User: An arginine stands out among the leucines and glutamates along one helix of my target, a polymerase beta nucleotidyltransferase domain-containing protein from Gammaproteobacteria. I have a 73-residue, three-helix minibinder for that site.

Target: MRVSGKNTPADARLKRACQLAQADEGIAILWLYGSRARGDARPDSDYDFAVAFNDFLTSDPLEARLRPELLALEWQNALALPEGALSVIDINRVPIPLAWNVIQEGSLLFCRDERRLIQEEQRIWSRMELDILPALRQRAGGRRS

Starting binder: NEEDEEYKDDLGSAIKLIIRFLLKNGALDAESIIDRLERRLDSEDDFEDEEEKKELKEVFKRVRKLLKELKRR

Structure prediction before any mutation:
């Protein structure tokens, strides 16, 4: 293949990430977020991925907590990235403000199940509304830490 | 009792997950991987804490023990 060197390394890595997600039956949805999704990334910026996994693992909390970190280590190697250059979050286990940033700023890279995508967006919007009400009160001086 | 059984099943699932990951990536430095996992999980974004951290430490301890047994061959 003679096309090496014409594409940016970031484009190749994002394409490879989509392929990794397609090959992993446990992944329902993959987003890119952070500076690379906003379009203001530098060449050495982190790759910030968010994942919706098919299995919520509600009965296996240790496994659920480990799973995104193991994925990050695997993809870091597969993409030839240095330690710390790639993160993976589980969209169902992070604070709502972060999940909100993913669906607002992020790029949808892979979706196996569109019904699950709608469910995640509805869930995040609903929970953000609960937080938005306190923020509205904070503008009126109602919310304190 | 049933709480102990559930707890052990949860630990076992986590251990199996890590072992499968390490075997799949067998050219990697397993101890470095475990150290990196511990660093990532020491993140202070998590509300859950002392009990879960103790359980994860036990998972890592058992995984390291199993890795030593695999290497002694």
């Amino acid at each position: 293949m003679r096309v090496s060197g014409k594409n940016t390394p970031a484009d190749a890595r994002l394409k490879r990430a989509c392929q990794l997600a397609q090959a992993d039956e446990g992944i329902a949805i993959l987003w890119l977020y952070g500076s690379r999704a906003r379009g203001d990334a530098r060449p050495d910026s982190d790759y910030d991925f968010a994942v919706a996994f098919n299995d919520f693992l509600t009965s296996d909390p240790l496994e659920a907590r480990l799973r995104p970190e193991l994925l990050a280590l695997e993809w870091q190697n597969a993409l030839a990235l240095p330690e710390g250059a790639l993160s993976v979050i589980d969209i169902n286990r992070v604070p709502i403000p972060l999940a909100w940033n993913v669906i607002q700023e992020g790029s949808l890279l892979f979706c196996r199940d569109e019904r699950r995508l709608i469910q995640e967006e509805q869930r995040i919007w609903s929970r953000m509304e609960l937080d938005i009400l306190p923020a509205l009160r904070q503008r009126a001086g109602g919310r304190r830490s | 009792n049933e709480e102990d059984e559930e707890y052990k099943d949860d630990l076992g699932s986590a251990i199996k997950l890590i072992i499968r990951f390490l075997l799949k990536n067998g050219a990697l430095d397993a101890e470095s991987i475990i150290d990196r996992l511990e660093r990532r999980l020491d993140s202070e974004d998590d509300f859950e804490d002392e009990e879960e951290k103790k359980e994860l430490k036990e998972v890592f301890k058992r995984v390291r023990k199993l890795l030593k047994e695999l290497k002694r061959r």

How does it sit?

Advisor: Its helices lie against target L62, L66, L70 and L73, with that arginine, R65, and the acidic D60, E63, E69, E74 and E83 around them. All structures and binding effects here are computed, not measured. Each candidate is compared with the current lead, initially your starting binder.

User: Binder L56, in helix 3, rests against target L62, R65 and L66. What does L56->K do?

Advisor: Predicted binding is reduced. Lysine still meets L62 but loses L66 and brings a positive charge near R65, probably a poor exchange for a hydrophobic contact.

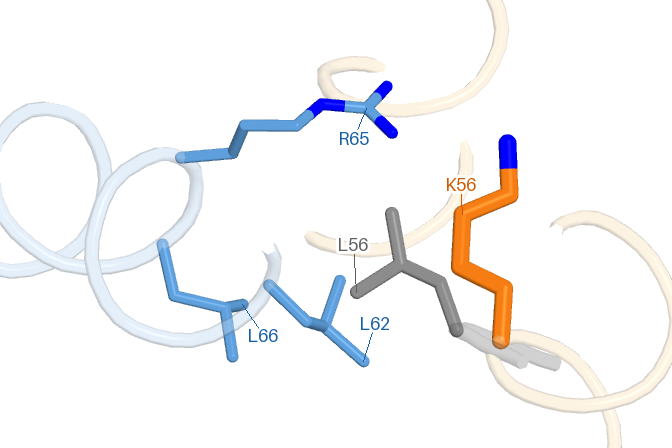
L56->K beside target L62, R65 and L66, with the old side chain gray, the new one orange and target residues blue. Here and below, any dashes link polar atoms that lie close in one sampled model; only those that persist from model to model count as bonds in the text.

User: In helix 2, L37 lies against target E69, L70 and L73. What about L37->Y?

Advisor: It underperforms badly in silico. No reliable binding pose emerges, so the cause is uncertain, though tyrosine may be too bulky here.

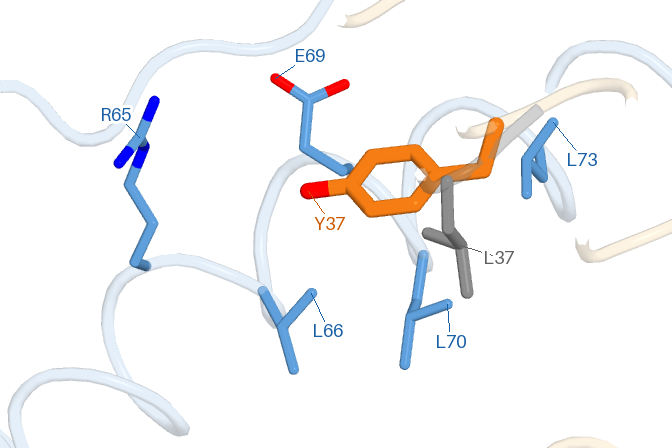
L37->Y with target R65, L66, E69, L70 and L73.

User: L41, further along that helix, touches target R65 and hydrogen-bonds to it through the backbone. And L41->M?

Advisor: Predicted binding is essentially unchanged. Methionine reaches R65, L66 and E69 without that hydrogen bond, and seems an even trade. The current lead keeps leucine.

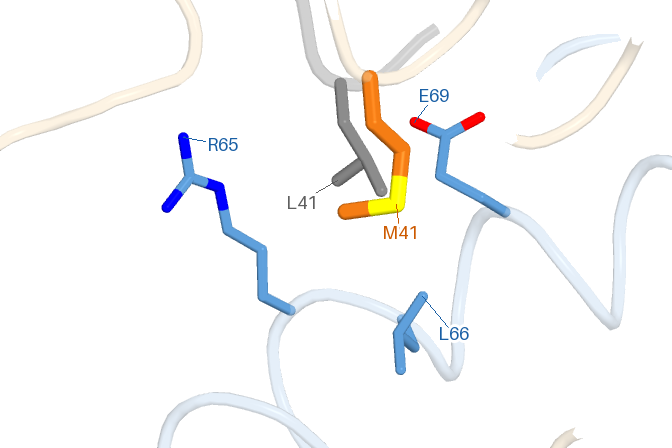
L41->M with target R65, L66 and E69.

User: Helix 1 places F21 against target L70, L73 and E74. How does F21->L fare?

Advisor: The predicted effect is strongly negative, and the binder has no dependable pose. Leucine is also hydrophobic, so the size or flatness of the ring may be what counts.

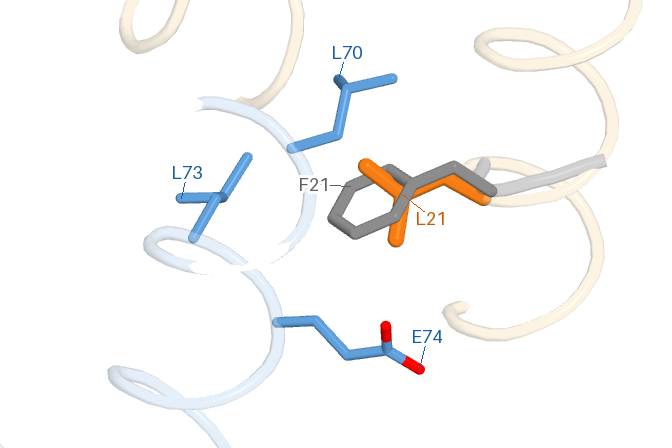
F21->L with target L70, L73 and E74.

User: Back at L41, next to target R65, what happens with L41->H?

Advisor: The modelled interface deteriorates. Histidine only grazes R65; a rigid, polar ring probably fits this spot less well than a nonpolar chain.

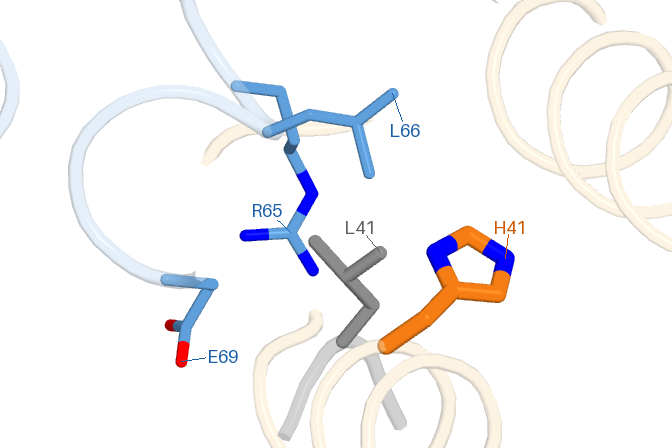
L41->H with target R65, L66 and E69.

User: What if L37->A replaces the leucine that meets target E69, L70 and L73?

Advisor: This candidate underperforms in silico. Alanine just brushes L73, and binder L41 loses its hydrogen bond to target R65. With tyrosine also unfavorable, the space appears to suit a medium-sized hydrophobic residue.

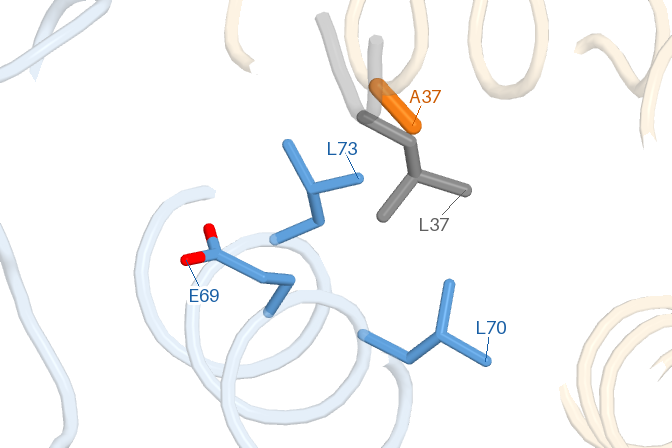
L37->A with target E69, L70 and L73.

User: A14, in helix 1, sits against target L62. What is expected of A14->K?

Advisor: Predicted binding is sharply reduced, with no trustworthy pose to inspect. Possibly the helix approaches too closely here for a long, charged side chain.

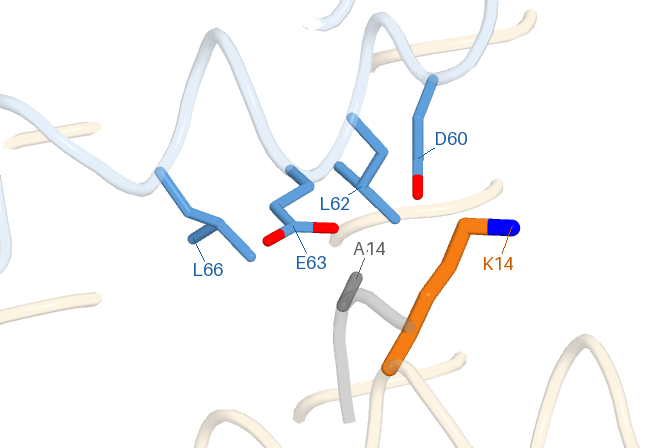
A14->K with target D60, L62, E63 and L66.

User: How about F21->E, at the ring covering target L70, L73 and E74?

Advisor: The modelled interface deteriorates severely, and the binder's placement becomes uncertain. Removing the ring and putting a negative charge near E74 could both contribute.

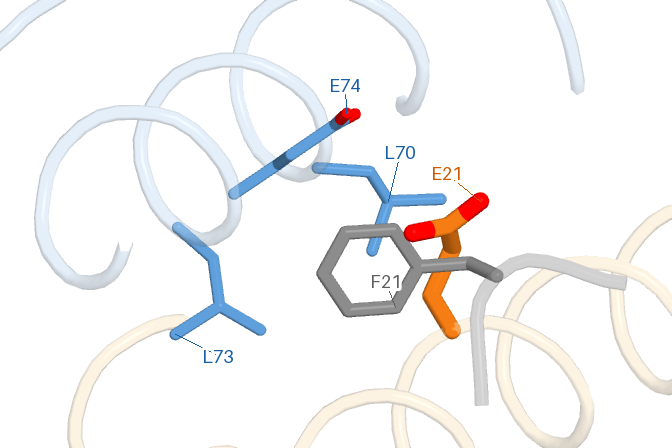
F21->E with target L70, L73 and E74.

User: R40, in helix 2, forms a salt bridge with target E69 and a hydrogen bond to the backbone of target L86. What follows from R40->E?

Advisor: The predicted effect is negative. Both interactions disappear and the glutamate sits near E69, so attraction likely turns into repulsion.

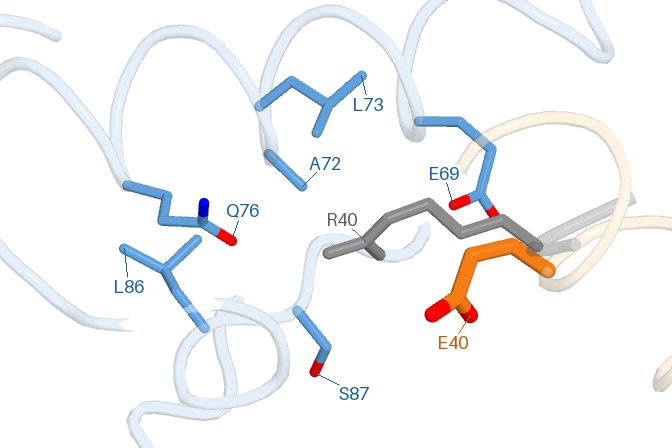
R40->E with target E69, A72, L73, Q76, L86 and S87.

User: And F21->H, again facing target L70, L73 and E74?

Advisor: It underperforms in silico, though less than leucine or glutamate. Histidine keeps L70 and E74 and hydrogen-bonds to the latter, but loses L73. A flat ring seems to preserve the pose, with the larger, nonpolar phenylalanine fitting better.

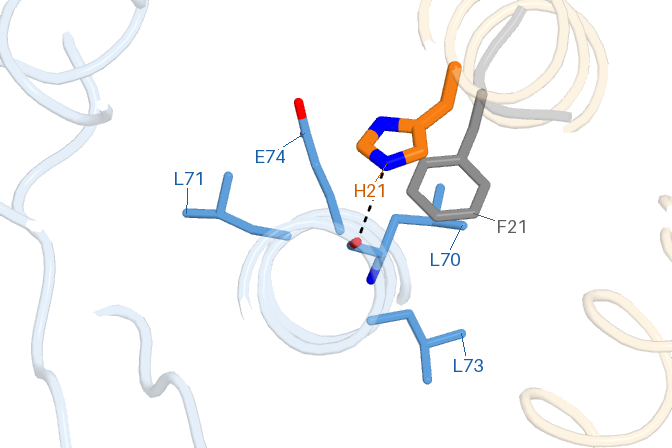
F21->H with target L70, L71, L73 and E74.

User: D10, in helix 1, touches target D60, P61 and L62, with its negative charge close to D60. What does D10->M do?

Advisor: Predicted binding is improved. Methionine lies against P61 and L62, probably relieving the repulsion while giving those nonpolar residues a more suitable neighbor. This candidate becomes the current lead.

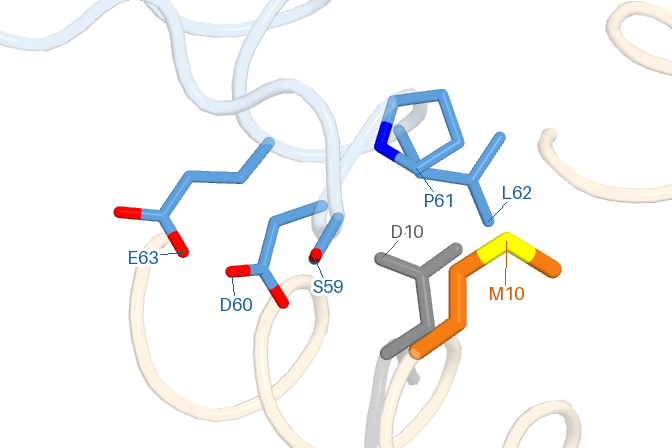
D10->M with target S59, D60, P61, L62 and E63.

User: With M10 in place, F21 mainly contacts target L70. How does F21->L fare now?

Advisor: Again it underperforms heavily in silico and yields no reliable pose. The methionine does not appear to lessen the need for the ring.

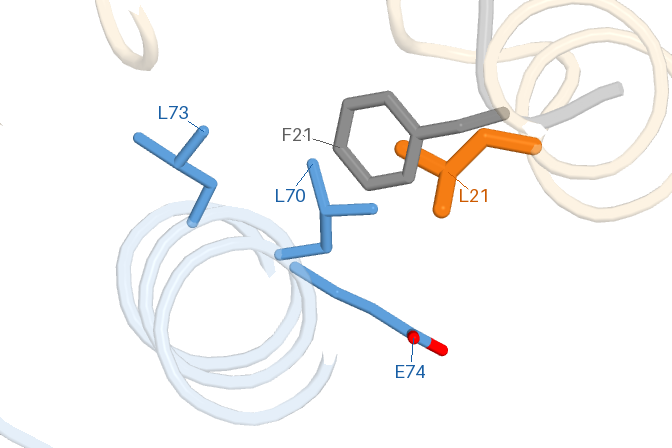
F21->L with target L70, L73 and E74.

User: In the current lead, L56 touches target L62 and L66. What about L56->A?

Advisor: Predicted binding is greatly reduced. Alanine hardly reaches L62, and binder I18 also loses target L66. A new salt bridge from binder R39 to target E83 does not compensate. Lysine was less costly, perhaps because its long chain retains some packing.

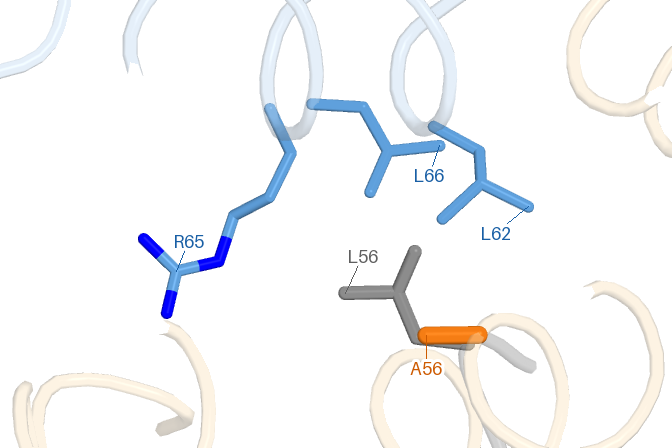
L56->A with target L62, R65 and L66.

User: L41 now touches target R65 and E69, still with its backbone hydrogen bond to R65. What comes of L41->V?

Advisor: The predicted effect is neutral, so leucine stays. Valine makes only glancing contact with R65 and L66. Since histidine also made little contact yet fared worse, nonpolar character may matter more than reach, though the contacts do not settle this.

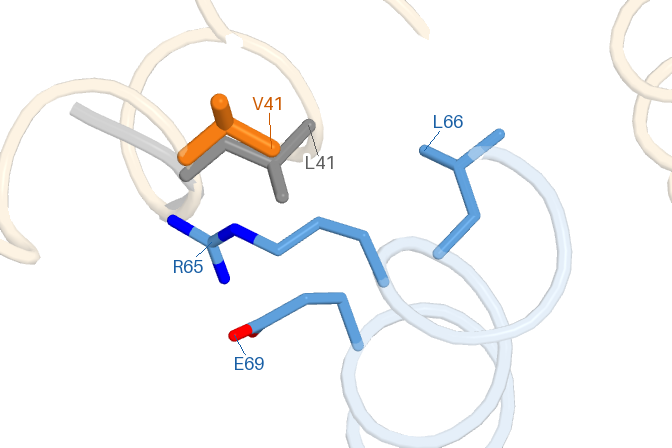
L41->V with target R65, L66 and E69.

User: E55, in helix 3, leans on target L62. Does E55->L change anything?

Advisor: The modelled interface holds steady. Leucine touches the same residue, suggesting that extra hydrophobicity adds little here. The current lead keeps glutamate.

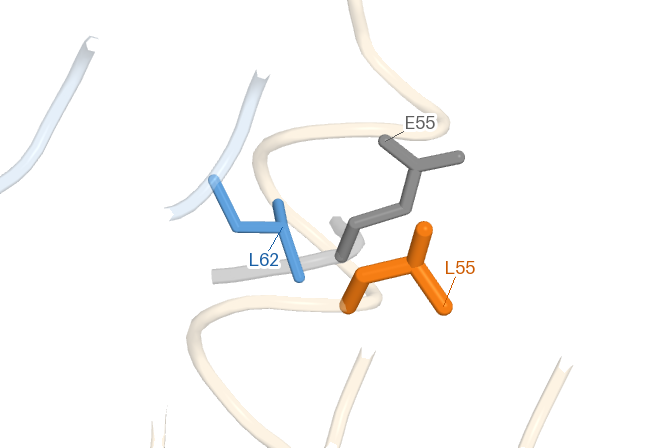
E55->L with target L62.

User: L17, in helix 1, lies against target E63 and L70. What is the effect of L17->K?

Advisor: Predicted binding stays about level, and the mutation is not kept. Lysine maintains both contacts, its carbon chain presumably standing in for leucine.

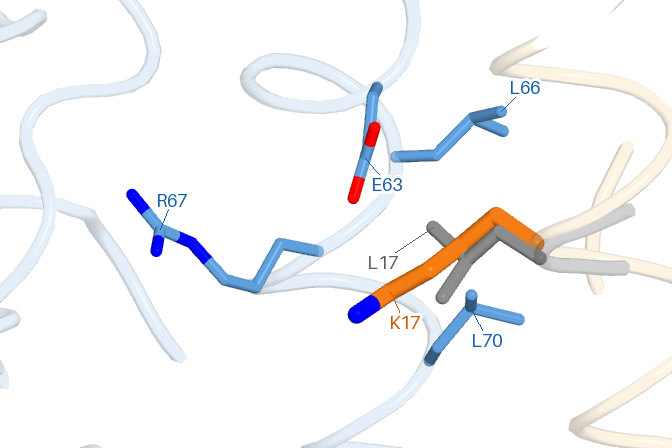
L17->K with target E63, L66, R67 and L70.

User: And L17->H, between the same target E63 and L70?

Advisor: It performs on a par with the current lead in silico, so L17 remains. Histidine keeps both neighbors, hydrogen-bonds to E63 and reaches target R67, while binder R20 gains a salt bridge to E63. Added contacts need not mean better predicted binding.

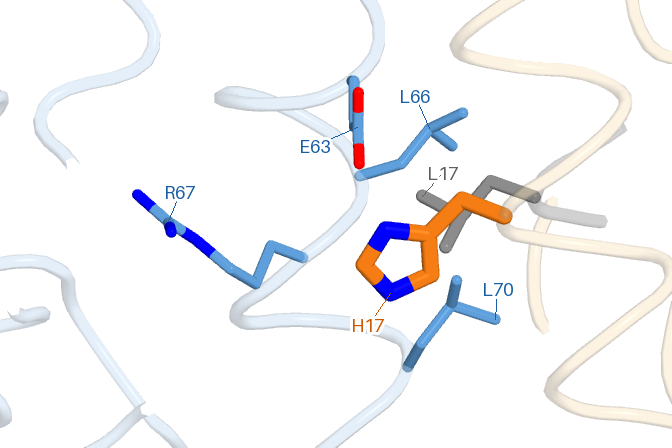
L17->H with target E63, L66, R67 and L70.

User: E52, in helix 3, pairs with target R93 through a salt bridge in the current lead. What about E52->K?

Advisor: The predicted effect is severely negative, and no convincing pose remains. Reversing the charge would break that pairing and probably repel R93 and nearby target R65.

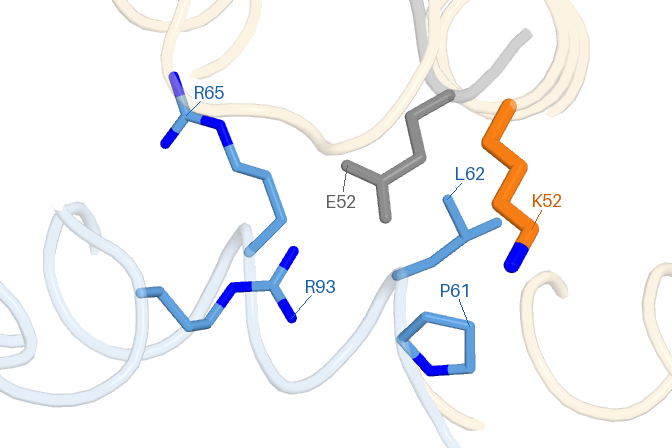
E52->K laid onto the earlier design's pose, with target P61, L62, R65 and R93.

User: D9, in helix 1, has no stable contact with the target. What does D9->R do?

Advisor: It outperforms the current lead in silico and is carried forward. Arginine forms a salt bridge with target D60 and a hydrogen bond to the backbone of target S59. Binder S13 gains a hydrogen bond to target E63, although M10 loses target L62. Complementing this acidic loop is the likely benefit.

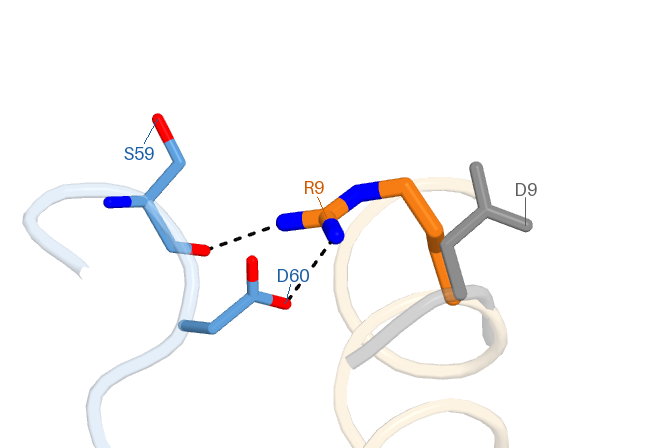
D9->R with target S59 and D60.

User: Which design is best overall, and what does this target want?

Advisor: The best is D9->R + D10->M, whose predicted binding is greatly improved over the start, with a confidently modelled interface.

Final binder: NEEDEEYKRMLGSAIKLIIRFLLKNGALDAESIIDRLERRLDSEDDFEDEEEKKELKEVFKRVRKLLKELKRR

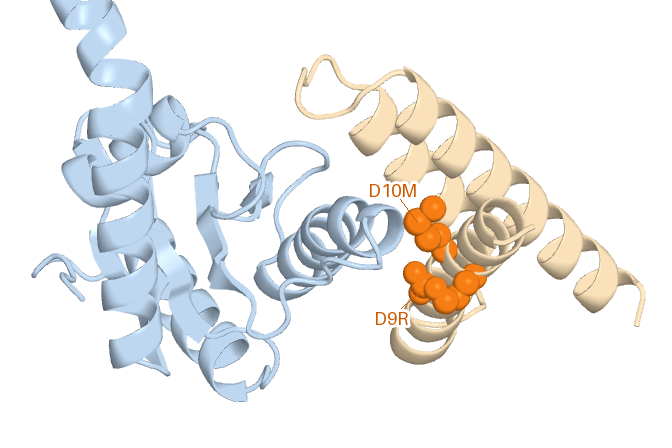
The whole final complex, with the target pale blue, the binder pale orange and side chains that differ from the start as orange spheres.

The predictions favor close hydrophobic packing along the target's leucines: phenylalanine at binder position 21 against target L70, leucine at 37 against L66, L70 and L73, leucine at 56 against L62 and L66, and a small alanine at 14 beside L62.

Around that core, they favor matched charges: binder R9 for target D60, binder R40 for target E69 and E83, and binder E52 for target R93. At position 10, methionine suits target P61. There is more freedom at 17, which accepts lysine or histidine, at 55, which accepts leucine, and at 41, which accepts methionine or valine but is less suited to histidine.

The predictions argue against replacing F21, shrinking L37 or L56, putting tyrosine at 37 or lysine at 14 or 56, reversing the charge at 40 or 52, and leaving acidic side chains near target D60.